Substitutions in a nanobody designed against an archaeal polymerase beta nucleotidyltransferase domain-containing protein

The target is an archaeal polymerase beta nucleotidyltransferase domain-containing protein, or possibly one domain of it.

Target sequence: MMMQKVRELKKRHLNQLKKELPRIKEELIKLGALKIILFGSAVRNELGLMSDIDLVVIIESNKSYIERSVEIYKKIQPIDVDLLIYTPYEFNHMSKENLFIQHILKEGKLIFERDEKT

Starting nanobody (VHH), numbered sequentially along the chain: QVQLVESGGGSVQAGGSLRLSCAASGQTFSIFGLGWFRQAPGKEREGVAALRIPRGSTYYADSVKGRFTVSLDNAKNTVYLQMNSLKPEDTALYYCAASKVYGRASYFFASVDYWGQGTQVTVSA

Co-folded model of the target and the binder:
Amino acid sequence: MMMQKVRELKKRHLNQLKKELPRIKEELIKLGALKIILFGSAVRNELGLMSDIDLVVIIESNKSYIERSVEIYKKIQPIDVDLLIYTPYEFNHMSKENLFIQHILKEGKLIFERDEKT
Amino acid sequence: QVQLVESGGGSVQAGGSLRLSCAASGQTFSIFGLGWFRQAPGKEREGVAALRIPRGSTYYADSVKGRFTVSLDNAKNTVYLQMNSLKPEDTALYYCAASKVYGRASYFFASVDYWGQGTQVTVSA
Repeated sequence: MMMQKVRELKKRHLNQLKKELPRIKEELIKLGALKIILFGSAVRNELGLMSDIDLVVIIESNKSYIERSVEIYKKIQPIDVDLLIYTPYEFNHMSKENLFIQHILKEGKLIFERDEKT
Repeated sequence: QVQLVESGGGSVQAGGSLRLSCAASGQTFSIFGLGWFRQAPGKEREGVAALRIPRGSTYYADSVKGRFTVSLDNAKNTVYLQMNSLKPEDTALYYCAASKVYGRASYFFASVDYWGQGTQVTVSA
């Protein structure tokens, strides 16, 4: 029955998302991420068939936004996860000038922040 | 601020192909969409194709679906429009465009913040 198949697909998708977030977080930390912010439906714990995981990632880089983004996507190969990958400078600019990023700062969940140590 | 520079326009016979390029520079971290518009003589400018940044869902006008493909070359910060099976009605000035609005690729056409200068495409019968 079509309804039963939809429920089975939803369970598989949710299980994949539950595994995907820790995997991606660990890979980003290994790549040198300074801060990772979770936003969207995953913050509300409302994961479903069409749910996505959305992350803002702050990381130092000498590459352009597009080049950096594609390289990190290639290494991580996220499944149903959007990564918005900013340098500290770029993120500071976006936090002041972009309404969507301002919304993320208000309603997102900080899931990693690297401490500076001597 | 983002700058957009188009190239690749020209003349071709109906049924032919062209590939347009658009190089993006400046504060490219501020954009979530890149895409193409066109304006034929005496007509309003219309959306053609768009892709979402950084992970690219795409959206196409009905008139170009199956014939045009938008893509991104990450190494060159360049968006392409591959135009196949060209028709005389595809004749227009083609504009690269960028948006600062996060959302689906289909929303791109209502949310442009930056425009290129345009490149002419002429398709003869």

All structures and binding effects described here are computed predictions, and experiments might show otherwise.

Step 1. The starting design receives p.Phe32Ser in CDR1 and p.Tyr102Arg in CDR3. Binder Phe32 rests against target Leu84 and Met94, while binder Tyr102 hydrogen-bonds to target Asp82 and contacts Leu84 and Phe100. When introduced into this binder, the pair is predicted to impair binding, and it is dropped. The variant has no reliably modelled placement. Taking two aromatic rings off a hydrophobic patch is a likely cause, though their effects cannot be separated.

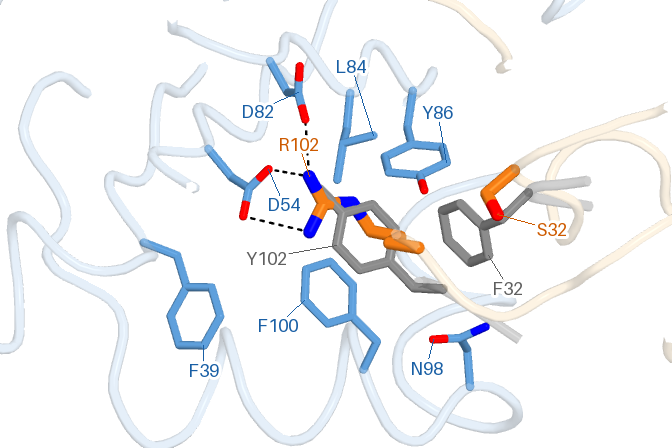
Binder p.Phe32Ser and p.Tyr102Arg, with old side chains in gray, new ones in orange and target residues, including Asp82, Leu84 and Phe100, in blue. Only one of the repeated predictions is pictured each time, with dashes for its possible hydrogen bonds; the text goes by what most predictions agree on, which may be fewer bonds.

Step 2. The substitution p.Phe32Thr is combined with p.Arg55Tyr in CDR2. Binder Phe32 covers target Leu84 and Met94, and binder Arg55 lies against target Tyr73, Asp80 and Asp82, forming a salt bridge with the last. What the pair produces is weaker predicted binding, so the starting design stays. The new contacts are uncertain. Threonine may cover too little hydrophobic surface, and tyrosine cannot replace a positive charge.

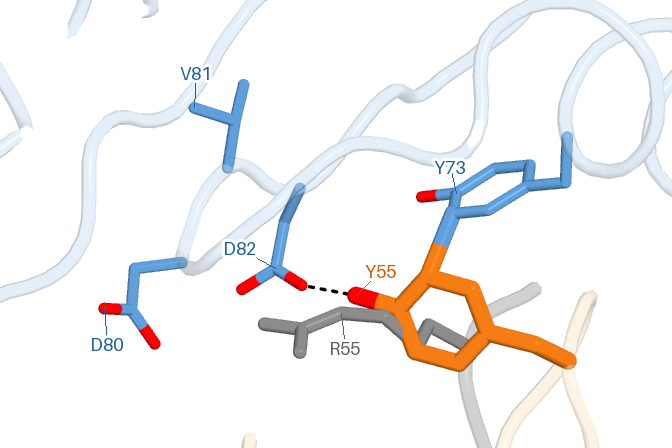
Binder p.Arg55Tyr beside target Tyr73, Asp80 and Asp82.

Step 3. The same positions receive p.Phe32Val and p.Arg55His, replacing the ring on target Leu84 and Met94 and the salt bridge to target Asp82. Once these are made, the modelled interaction is undermined, and neither is kept. No dependable arrangement of the complex emerges. Valine is hydrophobic but short, and histidine is mostly uncharged, so either could be responsible.

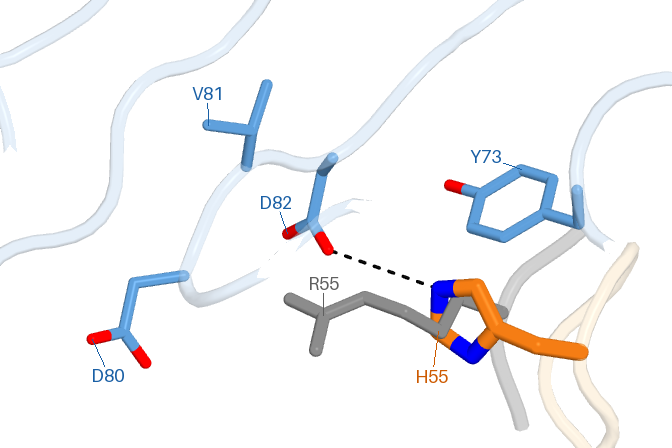
Binder p.Arg55His beside target Tyr73, Asp80 and Asp82.

Step 4. The single substitution p.Phe29Ile alters a CDR1 ring that sits among target Tyr65, Tyr86, Glu90, His93 and Met94. In this binder it is predicted to impair binding and is discarded. The nanobody can no longer be positioned with confidence, which suggests that a branched aliphatic side chain is a poor replacement for a flat ring in this aromatic-rich pocket.

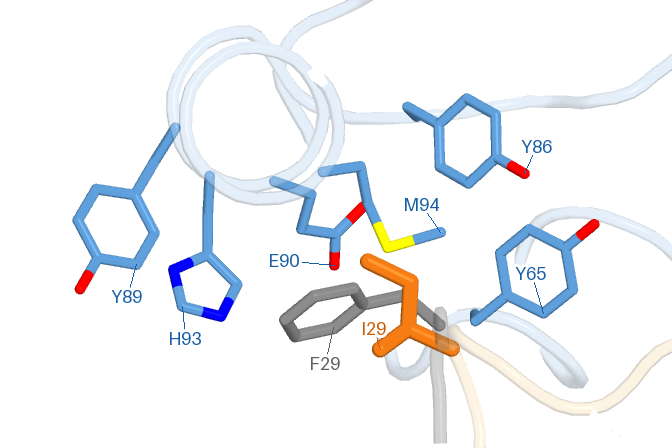
Binder p.Phe29Ile among target Tyr65, Tyr86, His93 and Met94.

Step 5. Here p.Thr28Val in CDR1 accompanies p.Tyr102Asp. Binder Thr28 only grazes target Tyr65 and Ile66, whereas binder Tyr102 engages target Asp82, Leu84 and Phe100. The result is weaker computed binding, and the starting design remains the running best. The variant's contacts cannot be assigned. An aspartate would plausibly lose the ring's packing and repel target Asp82, but this step isolates neither substitution.

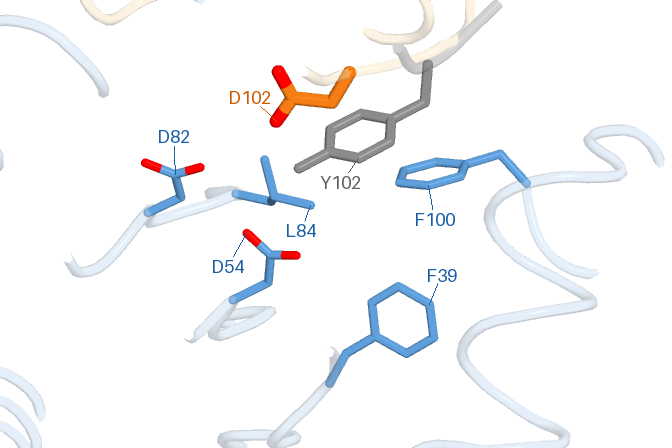
Binder p.Tyr102Asp near target Asp54, Asp82, Leu84 and Phe100.

Step 6. In CDR2, p.Pro54Ala replaces a proline that leans on target Tyr73 and Leu84. Once it is made, the predicted interaction is strengthened, and the variant becomes the running best. Binder Ala54 keeps only the contact with target Tyr73, while binder Tyr102 gains a hydrogen bond to target Asp54. Since alanine itself touches less, the benefit may come from a more flexible loop that lets other residues settle differently.

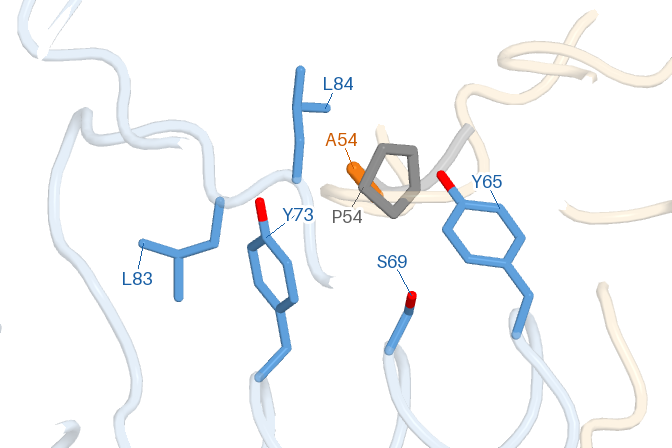
Binder p.Pro54Ala near target Tyr65, Ser69, Tyr73 and Leu84.

Step 7. The substitution p.Phe32Tyr adds a hydroxyl to the binder ring lying on target Leu84 and Met94. When introduced into the running best, it impairs modelled binding and is not retained. Binder Tyr32 nevertheless keeps both contacts, reaches target Phe100 and hydrogen-bonds to target Tyr86, and binder Arg55 gains a salt bridge to target Asp52. These contacts do not explain the loss, although partly burying a hydroxyl may cost more than its hydrogen bond returns.

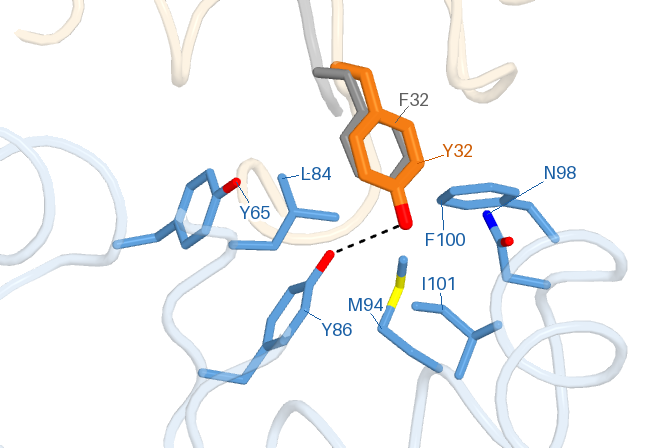
Binder p.Phe32Tyr among target Leu84, Tyr86, Met94 and Phe100.

Step 8. In CDR2, p.Arg52Asn replaces an arginine that forms a salt bridge with target Asp82. What it produces is much weaker predicted binding, and the arginine stays. No trustworthy binding geometry is found. Short, neutral asparagine probably lacks both the reach and the charge to engage this acidic site.

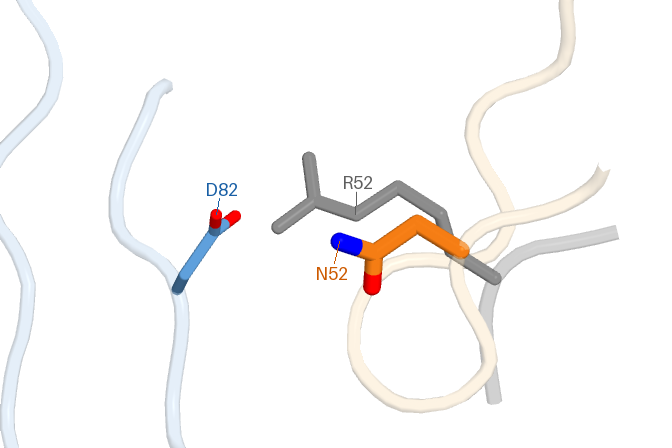
Binder p.Arg52Asn beside target Asp82.

Step 9. The same partner of target Asp82 is changed by p.Arg52Phe. With this substitution the computed interaction is undermined, though less severely than with asparagine, and the running best is unchanged. Binder Phe52 only brushes target Asp82, but binder Arg55 now lies against that residue and pairs with target Asp52, and binder Phe32 reaches target Phe100. These adjustments may partly offset the missing salt bridge.

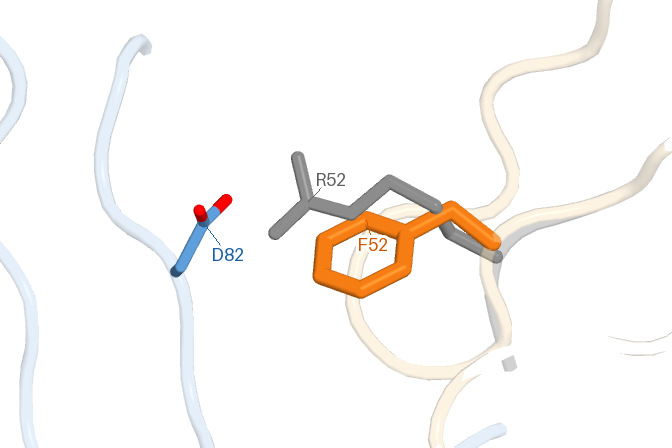
Binder p.Arg52Phe beside target Asp82.

Step 10. CDR1 receives p.Thr28Asp and p.Ser30Thr. Binder Thr28 has only a marginal contact with target Tyr65, as binder Ser30 does with target Met94 and Asn98. Introduced together, they are predicted to impair binding severely, and both are dropped. The variant cannot be placed reliably, and such light original contacts do not explain so large a loss. A charge near nonpolar surface, or extra branching beside binder Phe29, might disturb the loop.

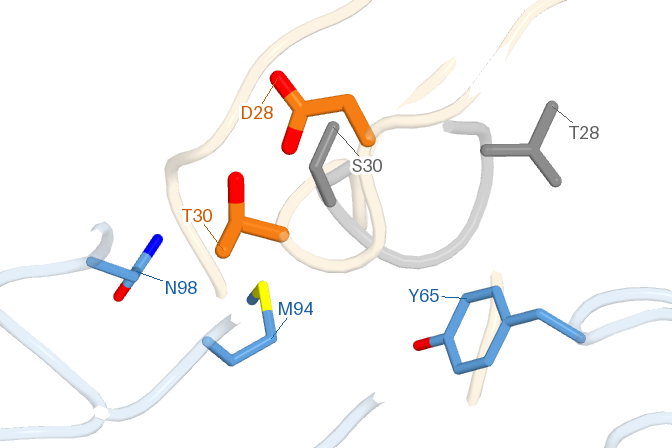
Binder p.Thr28Asp and p.Ser30Thr, laid onto the earlier design's pose, with target Tyr65, Met94 and Asn98.

Step 11. The substitutions p.Thr28Tyr and p.Phe29His replace a threonine skimming target Tyr65 and the ring held by target Tyr65, Glu90, His93 and Met94. They produce far weaker modelled binding and are not carried forward. Where the new side chains lie is unresolved. Histidine may be too small and polar for the pocket, and a bulky neighbour could add crowding.

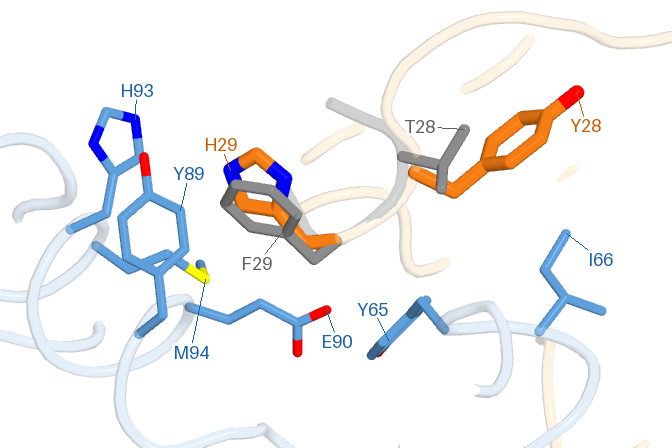
Binder p.Thr28Tyr and p.Phe29His near target Tyr65, Ile66, His93 and Met94.

Step 12. Here p.Phe29Tyr is paired with p.Tyr107Arg in CDR3. Binder Phe29 contacts target Tyr65, Glu90, His93 and Met94, while binder Tyr107 has no persistent contact with the target. Once both are made, the predicted interaction is strengthened, and they join p.Pro54Ala in the running best. Binder Tyr29 preserves the ring's contacts and adds a hydrogen bond to target His93, and binder framework residue Asn74 comes to rest on target Ile66. Binder Arg107 also lacks a lasting contact, so the new hydroxyl is the more obvious explanation, but its contribution is not isolated.

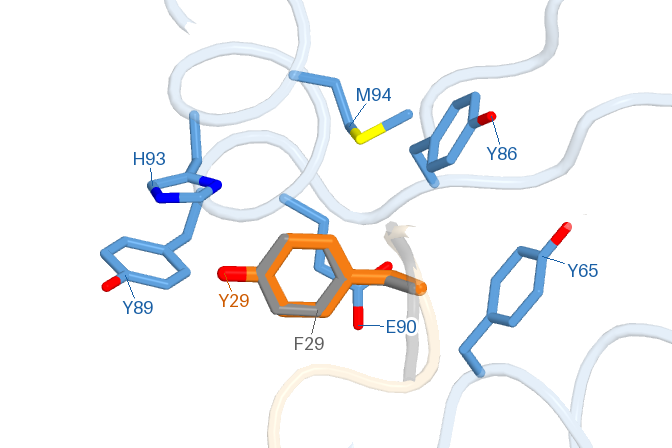
Binder p.Phe29Tyr among target Tyr65, Glu90, His93 and Met94.

Step 13. The substitution p.Phe32Arg comes with p.Ile53Trp in CDR2. In the running best, binder Phe32 sits on target Leu84 and binder Ile53 on target Ile66. When introduced, the pair greatly impairs computed binding and is discarded. The model gives no credible complex. A charge on the hydrophobic patch and an oversized ring in place of isoleucine are both plausible causes.

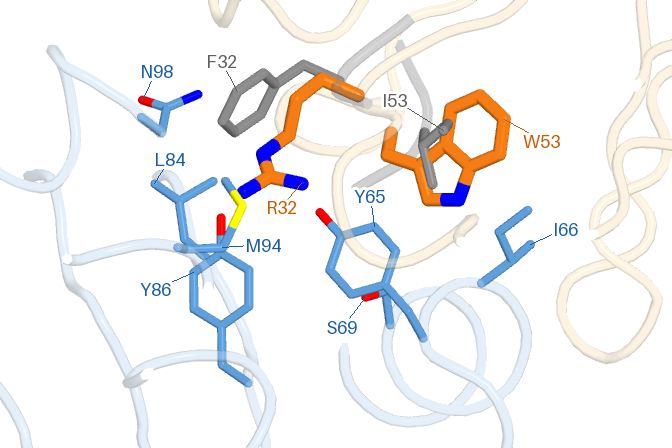
Binder p.Phe32Arg and p.Ile53Trp, laid onto the earlier design's pose, with target Tyr65, Ile66, Leu84 and Met94.

Step 14. On its own, p.Phe32Leu exchanges the ring on target Leu84 for an aliphatic side chain. What it produces is weaker predicted binding, so phenylalanine stays. Binder Leu32 makes only glancing contacts with target Tyr65, Leu84, Tyr86 and Phe100. Binder Ile31 and Ile53 gain contacts with target Tyr65, but binder Ala54 loses target Tyr73. Hydrophobicity alone appears insufficient at position 32, where the breadth of the ring probably matters.

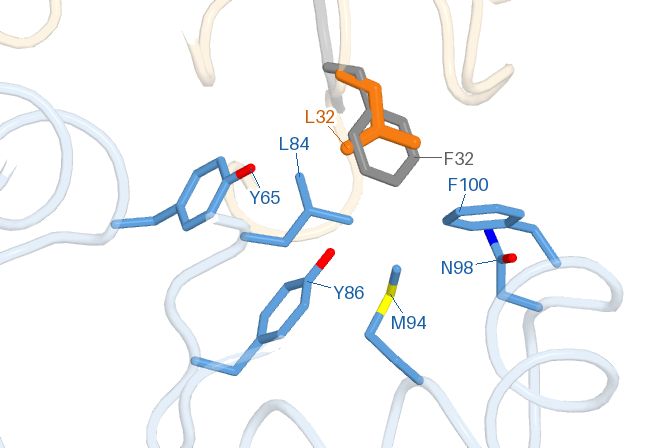
Binder p.Phe32Leu among target Tyr65, Leu84, Tyr86 and Phe100.

Step 15. The substitution p.Thr28Val is combined with p.Ala54Pro, which restores the original proline. Binder Thr28 now lies against target Ile66, and binder Ala54 against target Tyr73. Once these are made, the modelled interaction is strengthened, and the variant becomes the running best. Binder Val28 stays on target Ile66, and binder Pro54 meets target Tyr65 and Ser69. The backbone of binder Lys100 gains a hydrogen bond to target Asn98, while some contacts lapse, including the hydrogen bond from binder Tyr102 to target Asp82. Nonpolar valine may suit Ile66 better, and proline has different partners than before step 6, but neither can be credited alone.

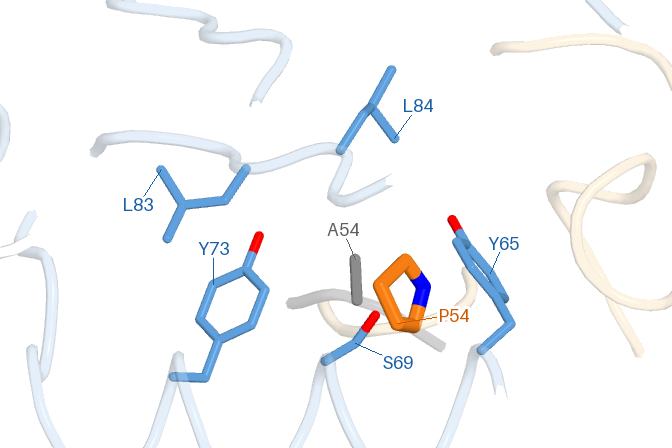
Binder p.Ala54Pro near target Tyr65, Ser69 and Tyr73.

Step 16. The substitutions p.Tyr29His and p.Arg52Thr replace the pocket ring that hydrogen-bonds to target His93 and the arginine paired with target Asp82. In this binder they are predicted to impair binding sharply, and neither is kept. The new contacts cannot be read with confidence. Both may contribute, since a smaller ring would fill less of the pocket and threonine cannot form the salt bridge.

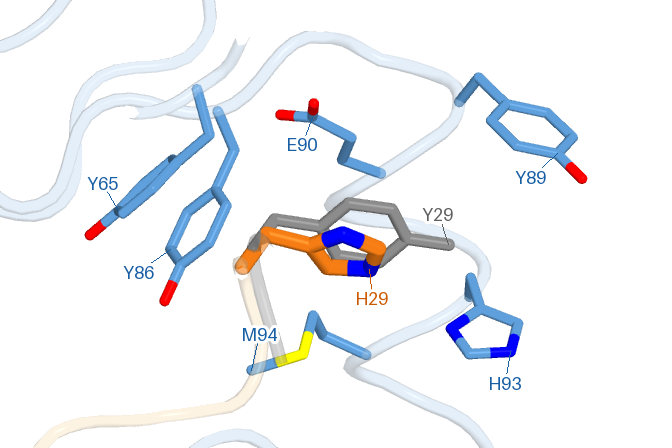
Binder p.Tyr29His among target Tyr65, Tyr86, His93 and Met94.

Step 17. Here p.Tyr29Gly accompanies p.Tyr102Lys. Binder Tyr29 contacts target Tyr65, Tyr86, Glu90, His93 and Met94, and binder Tyr102 covers target Leu84 and Phe100. The pair produces much weaker computed binding, leaving the running best unchanged. No settled orientation on the target is obtained. Glycine presumably leaves the pocket empty and loosens the loop, while lysine brings charge to a nonpolar surface.

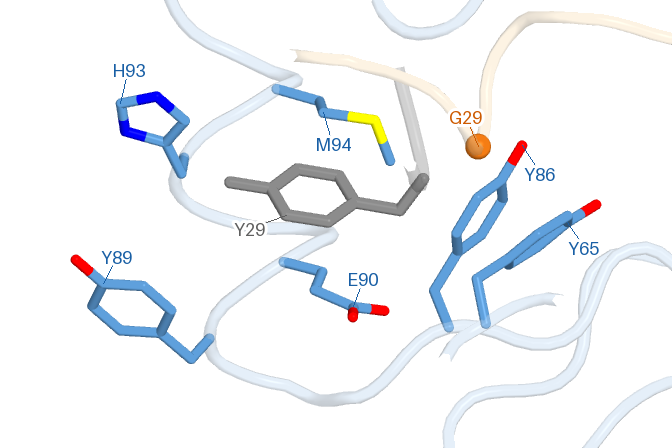
Binder p.Tyr29Gly among target Tyr65, Tyr86, His93 and Met94.

Step 18. The same tyrosines, one beside target Glu90 and His93 and the other on target Leu84 and Phe100, undergo p.Tyr29Glu and p.Tyr102Lys. Once these are made, the predicted interaction is severely undermined, and the variant is dropped. Its placement is again uncertain. Glutamate would lose the aromatic packing and could repel target Glu90, although the lysine may account for part of the loss.

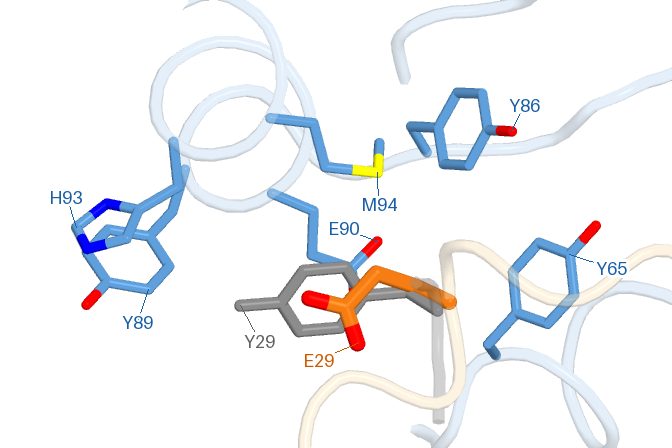
Binder p.Tyr29Glu among target Tyr65, Glu90, His93 and Met94.

The overall best design is that of step 15, which differs from the start by p.Thr28Val, p.Phe29Tyr and p.Tyr107Arg. Its predicted binding is far better than that of the starting design, and its interface is modelled with moderate confidence.

Final sequence: QVQLVESGGGSVQAGGSLRLSCAASGQVYSIFGLGWFRQAPGKEREGVAALRIPRGSTYYADSVKGRFTVSLDNAKNTVYLQMNSLKPEDTALYYCAASKVYGRASRFFASVDYWGQGTQVTVSA

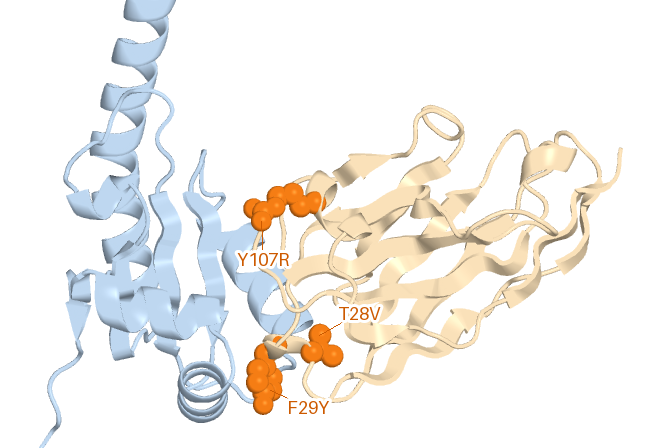
The whole final complex, with the target in pale blue, the binder in pale orange and the side chains that differ from the start as orange spheres.

Against this target, the predictions favor aromatic rings on the hydrophobic surface and a positive charge beside it. Binder position 29 suits a six-membered aromatic ring among target Tyr65, Tyr86, Glu90, His93 and Met94, where tyrosine can also hydrogen-bond to His93. Binder position 32 favors phenylalanine on target Leu84 and Met94, over even tyrosine or leucine, and position 52 favors arginine opposite target Asp82. Binder Tyr102, on target Leu84 and Phe100, and binder Arg55, on target Tyr73, appear worth keeping, although they are only ever replaced alongside other residues. Binder Val28 and framework residues Leu72 and Asn74 cover target Ile66, while position 54 accommodates alanine or proline depending on its context. The predictions disfavor small, aliphatic or charged replacements for the interface rings, loss of the charge at position 52, and aspartate at 28 combined with threonine at 30.